# Fitting a nanobody to the strands and helices of a transglycosylase

The site on this transglycosylase posed a mixed chemical problem. Its strands and helices presented nonpolar side chains among acidic and basic ones, so a binder had to cover greasy surface without stranding charges away from water. Every structure and outcome here was computed, so each change in binding is a prediction rather than a measurement.

Target sequence: MKVTCDRCHKEFDNILKEKEKQIDGQCIIRTYLECPHCGEQYDVCYDSQSTLVLKKQIRRHTAMLGIIRDEHQYRRKLKDIEKKQKRLEREMKILQTKYCKYFEEKED

Starting nanobody: QLQLVESGGGLVQAGGSMRLSCAASGSIIFSYMGWHRQAPGKQRELVAAILAELGSYDDSVKGRFTISRDNTKNTVYLQMNSLKVEDTAVYYCARGGPRFKEFDYWGQGTQVTVSS

Co-folded model of the target and the binder:
């Protein structure tokens, strides 16, 4: 499905772009959308190695919930996943706050 | 929690309006959020999605449906206007990560019935 650009109001394909930089000794990845008609960019998220690992762990553990039949084990797994989601949220908010300025294009 | 809870469904006459809500148990600001629907005997189809505050829509609902979100309430909305009998379905809220572009958390669904 296509998205509508908020700046120029033209439709474009929902294709994520990534840009990475080495900052503070780690690889930080910016994920964004870019309107091909006007060049306006829309930040989606920022990742580090830690947040990428957390995302994969959460997806894998969530899929495992479908096969757990014991109520106590199911509830324990939910709690563990919830803790990982809260950690991911905190880390991603920190990454966005700290690193978004490093990806701003300078006018020269 | 990994829960998505849909609400706001029900019976409405054709030409009417309805707003669906999807309450998430955690932050949705970095998520790809979508509304899917499944009519009887049909496959589940993506109706609308939101990413980076930009919405996308299936052609069958463009101009009639609007997806939005409130990141402080962790809630996604689907405003449905000019409803048609063909919009009758169970509507599911779904969540995924933008990097993987796959929906991996699903709500239980809310029934929307449009009568003529």
């Amino acid at each position: 499905m296509k998205v509508t650009c908020d700046r120029c109001h033209k439709e474009f394909d929902n294709i994520l772009k990534e840009k990475e930089k080495q900052i503070d000794g780690q690889c930080i990845i910016r994920t964004y959308l870019e309107c091909p008609h006007c060049g306006e960019q829309y930040d989606v998220c920022y990742d580090s190695q830690s947040t990428l690992v957390l995302k994969k762990q959460i997806r894998r553990h969530t899929a495992m919930l479908g096969i757990i039949r014991d109520e106590h084990q199911y509830r324990r797994k939910l709690k563990d996943i919830e803790k990982k989601q809260k950690r991911l949220e905190r880390e991603m908010k920190i990454l966005q706050t700290k690193y978004c300025k490093y990806f701003e294009e300078k006018e020269d | 929690q990994l829960q998505l809870v849909e609400s706001g469904g029900g019976l409405v006459q054709a030409g009417g309006s309805m707003r669906l809500s999807c309450a998430a148990s955690g932050s949705i600001i970095f998520s790809y959020m979508g509304w899917h629907r499944q009519a009887p005997g049909k496959q589940r189809e993506l109706v609308a999605a939101i990413l980076a505050e930009l919405g996308s829509y299936d052609d069958s609902v463009k101009g009639r449906f609007t997806i939005s979100r409130d990141n402080t309430k962790n809630t996604v909305y689907l405003q449905m206007n000019s409803l048609k009998v063909e919009d009758t379905a169970v509507y599911y809220c779904a969540r995924g990560g933008p990097r993987f572009k796959e929906f991996d958390y699903w709500g239980q669904g809310t029934q929307v019935t449009v009568s003529s």

Residues are numbered sequentially along each chain, without an antibody numbering scheme. Initially, the binder's CDR1 loop placed S27 against target E89, and F30 against target C45, M92 and K93. Its CDR2 loop covered strand residues including target V3, F12, Y42 and V44. Each design was made from, and compared with, the best sequence so far, called the parent sequence.

## Design 1: R99G

The CDR3 substitution R99G greatly increased predicted affinity and was carried forward. R99 had formed a salt bridge with target E18, whereas glycine only grazed target L16. Elsewhere, binder R95 gained a salt bridge with target E89, and binder P98 and F100 settled against target L88 and K55, respectively. A small, flexible residue probably let the loop reach the helices, outweighing the lost ion pair.

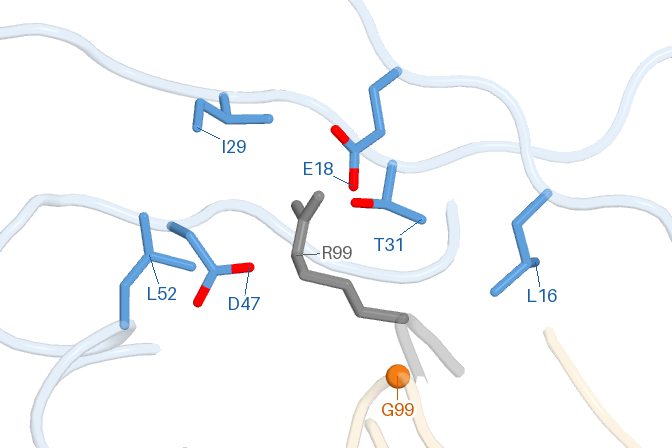
R99G is shown near target L16 and E18, with the old side chain gray, the new one orange and target residues blue. Only one of the repeated predictions is pictured each time, with dashes for its possible hydrogen bonds; a bond that most other predictions lack is treated as absent in the text.

## Design 2: A52V and L54T

Together, A52V and L54T in CDR2 were predicted to be very harmful, and the parent sequence was kept. A52 had rested on target Y42 and V44, and L54 on target V3, D6, F12 and Y42. The variant could not be placed reliably. Valine may have crowded the surface, or the shorter, polar threonine may have covered it poorly, but the effects were not separated.

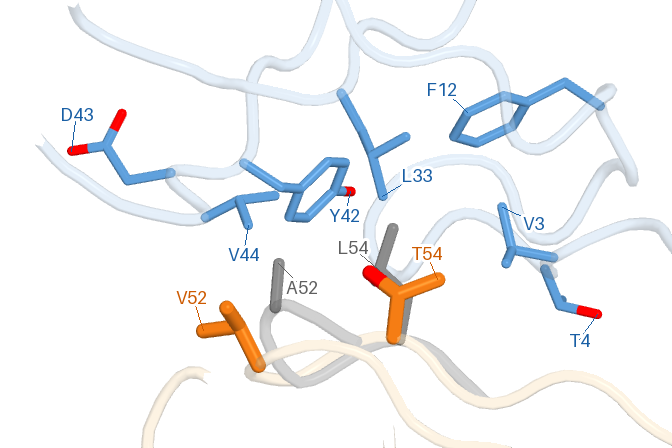
A52V and L54T are overlaid on the earlier pose, near target V3, F12, Y42 and V44.

## Design 3: F30I

Predicted affinity decreased sharply with F30I in CDR1, which was discarded. The phenylalanine had lain against target C45, M92, K93 and Q96, while isoleucine found no stable partner. CDR3 also lost its packing against target K55, R59 and L88. Hydrophobicity alone was apparently insufficient without the reach and flat face of a ring.

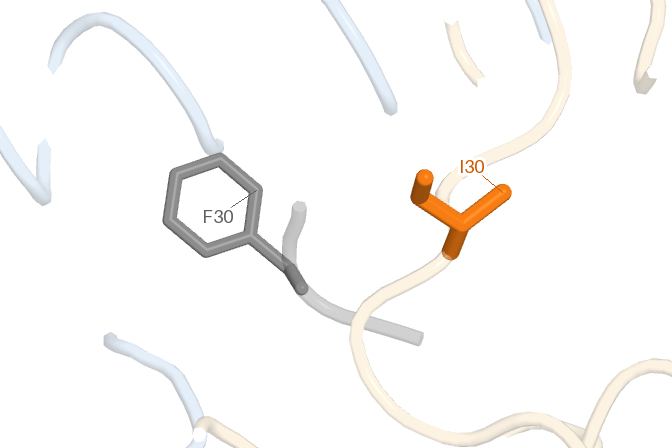
F30I is shown with the old binder laid onto the new pose and no target residue close enough to draw.

## Design 4: E102D

Shortening an acidic CDR3 side chain through E102D was predicted to be harmless, but brought no gain and was not adopted. The glutamate's salt bridge with target R59 gave way to a marginal contact. That bridge probably contributed little, as is common when water competes for both charges.

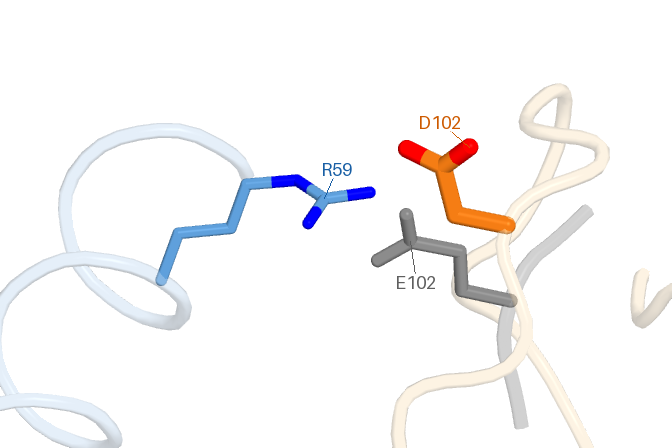
E102D is shown beside target R59.

## Design 5: Y32R and F100G

The pairing of Y32R in CDR1 with F100G in CDR3 was predicted to be helpful, and both entered the parent sequence. Binder position 32 only brushed target N14, before and after. Glycine gave up the contacts of F100 with target K55 and R59, but binder P98 now met target K55 and I58. Binder K101 lost a hydrogen bond to the backbone of target N14. Removing the ring may have let CDR3 settle differently, although neither substitution was tested alone.

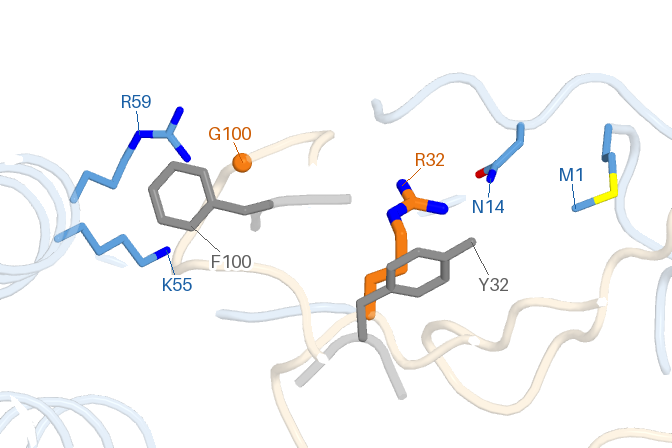
Y32R and F100G are shown with target M1, N14, K55 and R59.

## Design 6: R32Y and G55A

Combining the reversal R32Y with G55A in CDR2 left predicted affinity about unchanged, so the parent sequence stood. Tyrosine, like arginine, scarcely reached target N14, and alanine preserved the backbone hydrogen bond between binder position 55 and target T4. CDR3 gained contacts while the binder's N-terminus lost some. Both substitutions seemed tolerated, unless opposing effects cancelled.

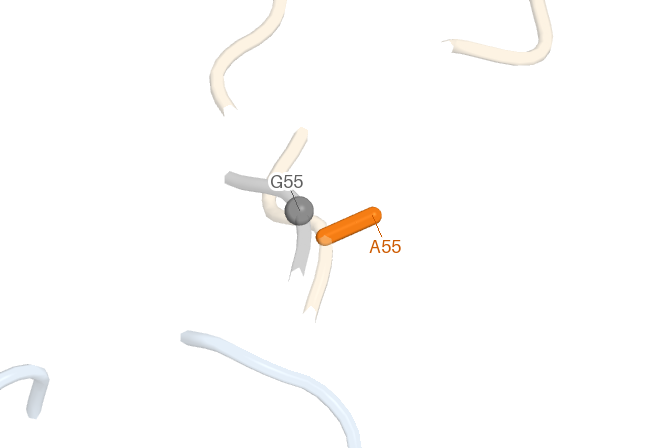
G55A is shown with no target residue near enough to draw.

## Design 7: L51F

Enlarging a CDR2 side chain with L51F was predicted to be very harmful, and leucine was retained. Leucine had touched target V44. Phenylalanine kept that contact and added target L16, while binder P98 lost target I58. The ring may have shifted the binder's seating, though these modest contact changes did not fully explain so large a penalty.

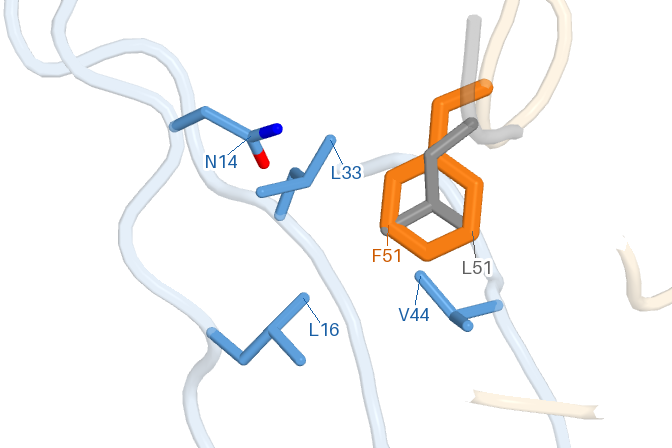
L51F is shown among target N14, L16, L33 and V44.

## Design 8: S27V

With S27V in CDR1, predicted affinity decreased greatly, and the design was set aside. Valine lay against target E89 as serine had, and even added a backbone hydrogen bond to it. However, binder R95 lost its salt bridge to that glutamate, and binder Q1 left target K86. A branched, nonpolar group may have disturbed the charge pairing nearby.

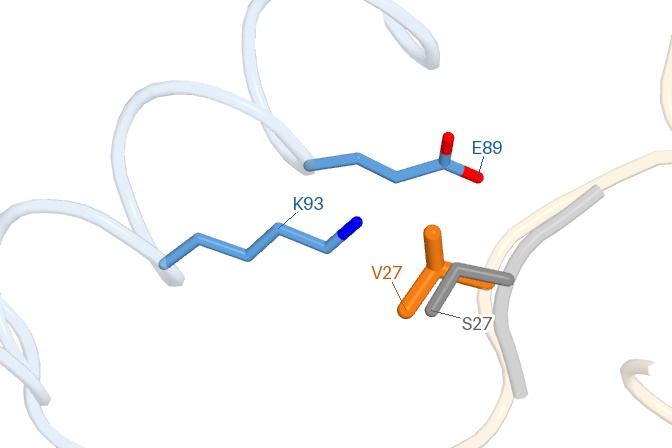
S27V is shown beside target E89 and K93.

## Design 9: L51A and P98T

L51A in CDR2 and P98T in CDR3 were jointly predicted to be very harmful, and neither was kept. Alanine only skimmed target L33 and V44, where leucine had packed against V44. Threonine traded the proline's contacts with target K55, I58 and L88 for a hydrogen bond to target R59. Both changes removed nonpolar packing, so either could have been responsible.

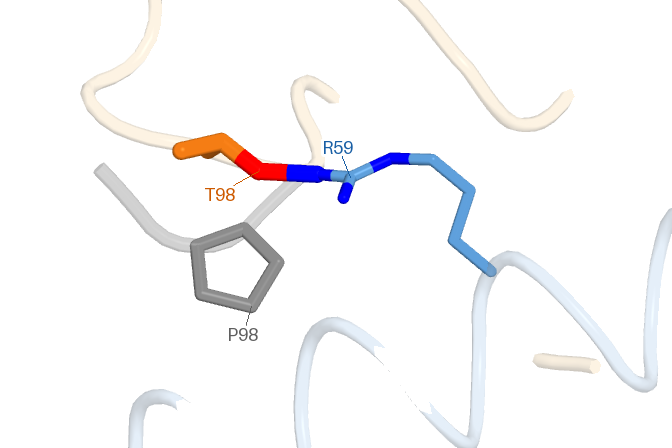
P98T is shown near target R59, with the old binder laid onto the new pose.

## Design 10: F30Y

The CDR1 substitution F30Y was predicted to be harmless, though it did not displace the parent sequence. Tyrosine preserved the packing against target C45, M92 and K93, and also touched and hydrogen-bonded to target Q96. Set beside F30I, this suggested that the aromatic ring mattered and the hydroxyl added little.

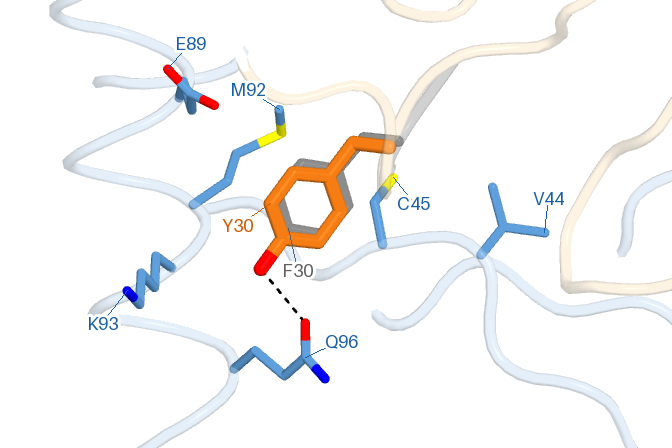
F30Y is shown with target C45, M92, K93 and Q96.

## Design 11: S27R

Predicted affinity decreased steeply with S27R, so serine stayed. Serine had rested against target E89, whose charge an arginine might complement, yet the variant yielded no trustworthy model of the complex. Taken with S27V, the result suggested limited room at this CDR1 position.

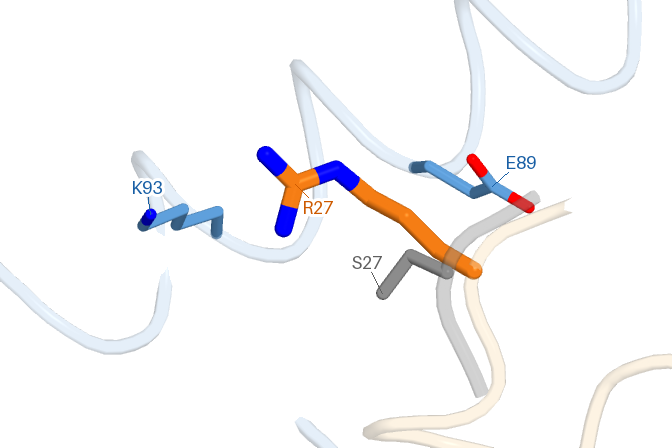
S27R is shown with target E89 and K93.

## Design 12: G26K

Placing lysine in CDR1 through G26K was predicted to be harmful, and the change was dropped. Glycine had made no lasting target contact. Lysine hydrogen-bonded to target Q85, but binder Q1 and L2 lost their packing on target E82, and Q1 also left target K86. The loop may have needed a backbone shape that glycine adopts more easily.

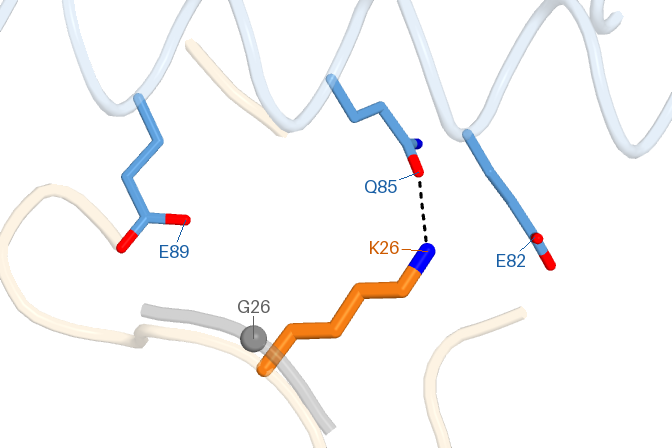
G26K is shown near target E82, Q85 and E89.

## Design 13: L54N and G99P

Introducing L54N in CDR2 with G99P in CDR3 greatly decreased predicted affinity, leaving the parent sequence in place. L54 had covered target V3, D6, F12 and Y42, whereas G99 had only grazed target K55 and R59. No dependable pose emerged for the variant. A polar amide could have suited the largely nonpolar patch poorly, or proline could have constrained CDR3.

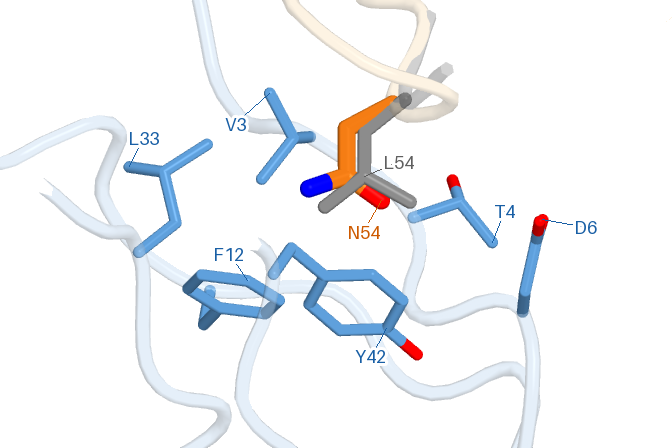
L54N is overlaid on the earlier pose, near target V3, D6, F12 and Y42.

## Design 14: G55F

G55F in CDR2 was predicted to be harmful and was not retained. The backbone hydrogen bond to target T4 survived, but the ring found no partner of its own. Contacts shifted elsewhere: binder S56 gained a hydrogen bond to the backbone of target K2, while binder P98 left target K55. The added bulk may have nudged the binder into a poorer fit.

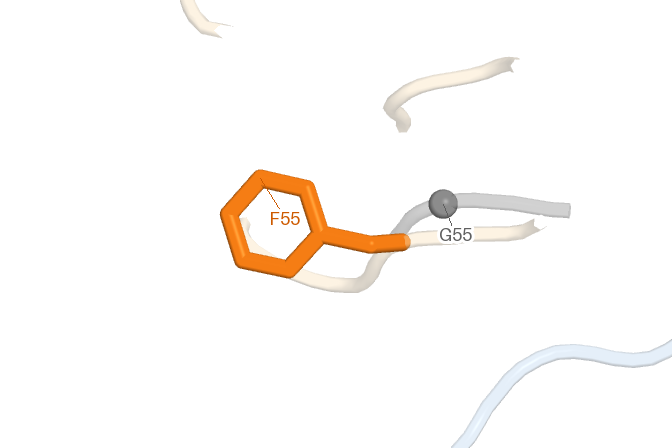
G55F is shown without target residues, as none lay close enough to draw.

## Design 15: R32E and G55Y

Predicted affinity decreased when R32E was combined with G55Y, and the pair was rejected. Glutamate turned a faint contact with target N14 into a hydrogen bond, and tyrosine maintained the backbone bond to target T4. The resemblance to G55F was consistent with a penalty for a ring at binder position 55, although R32E could also have contributed.

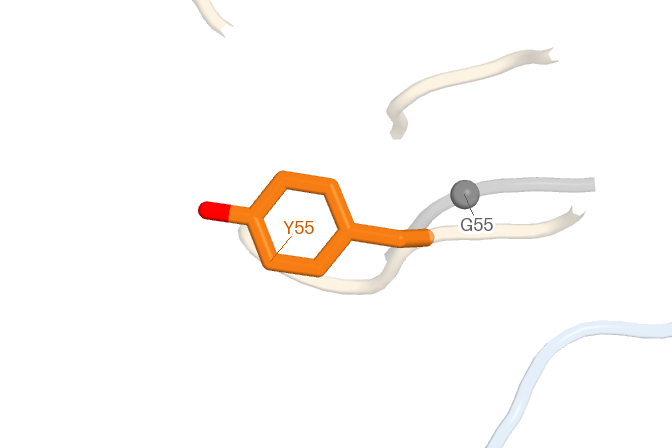
G55Y is shown with no target residue within drawing distance.

## Design 16: G100K

The CDR3 substitution G100K increased predicted affinity and was kept. Glycine had lacked a steady partner, and lysine brought a positive charge close to target R59, which could not itself explain a gain. Elsewhere, binder I29 met target K93, binder L51 met target L33, and the backbone of binder P98 hydrogen-bonded to target K55, so the benefit may have been indirect. Binder Q1 and L2 lost some packing, but similar losses had accompanied both harmless and harmful designs, making them a poor guide.

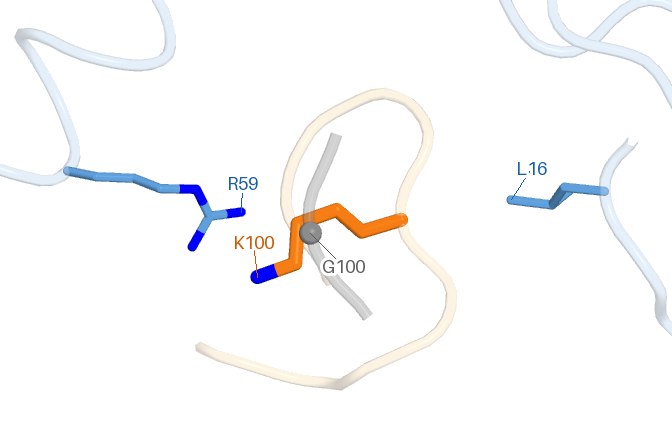
G100K is shown with target L16 and R59.

## Y32R, R99G and F100K together

Design 16 was the best overall, with predicted affinity far above that of the starting nanobody. It differed from the start by Y32R, R99G and F100K.

Final nanobody: QLQLVESGGGLVQAGGSMRLSCAASGSIIFSRMGWHRQAPGKQRELVAAILAELGSYDDSVKGRFTISRDNTKNTVYLQMNSLKVEDTAVYYCARGGPGKKEFDYWGQGTQVTVSS

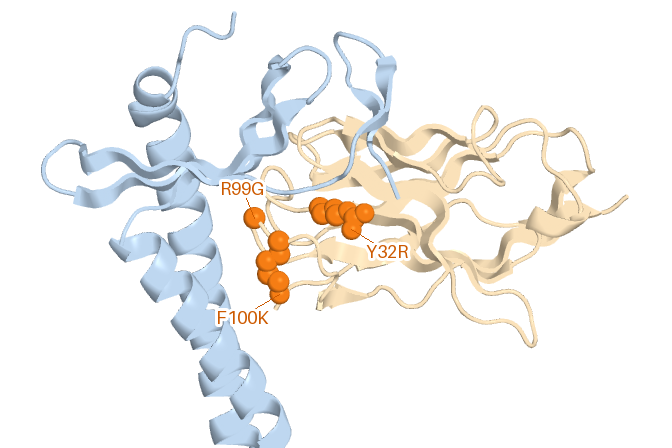
The whole final complex is shown with the target pale blue, the binder pale orange and side chains that differ from the start as orange spheres.

## What the predictions favored

On the target's strands, the predictions favored leucines at binder positions 51 and 54, with alanine at 52, covering target V3, F12, L33, Y42 and V44. A small residue suited binder position 55, whose backbone paired with target T4. From the framework, binder L46 rested on target M1, and binder K62 formed a salt bridge with target E11.

Toward the helices, they favored an aromatic ring at binder position 30, a small serine at 27 and glycine at 26. CDR3 fared best with proline at 98, glycine at 99 and lysine at 100, while binder K101 contacted target N14 and L16. Binder position 102 accepted either acidic side chain.

The changes to avoid were added bulk at binder positions 26, 27 and 51, rings at 55, loss of the ring at 30 and, on evidence from paired substitutions only, polar residues at 54. Overall, side-chain fit and loop shape appeared to matter more to predicted affinity than any single added hydrogen bond.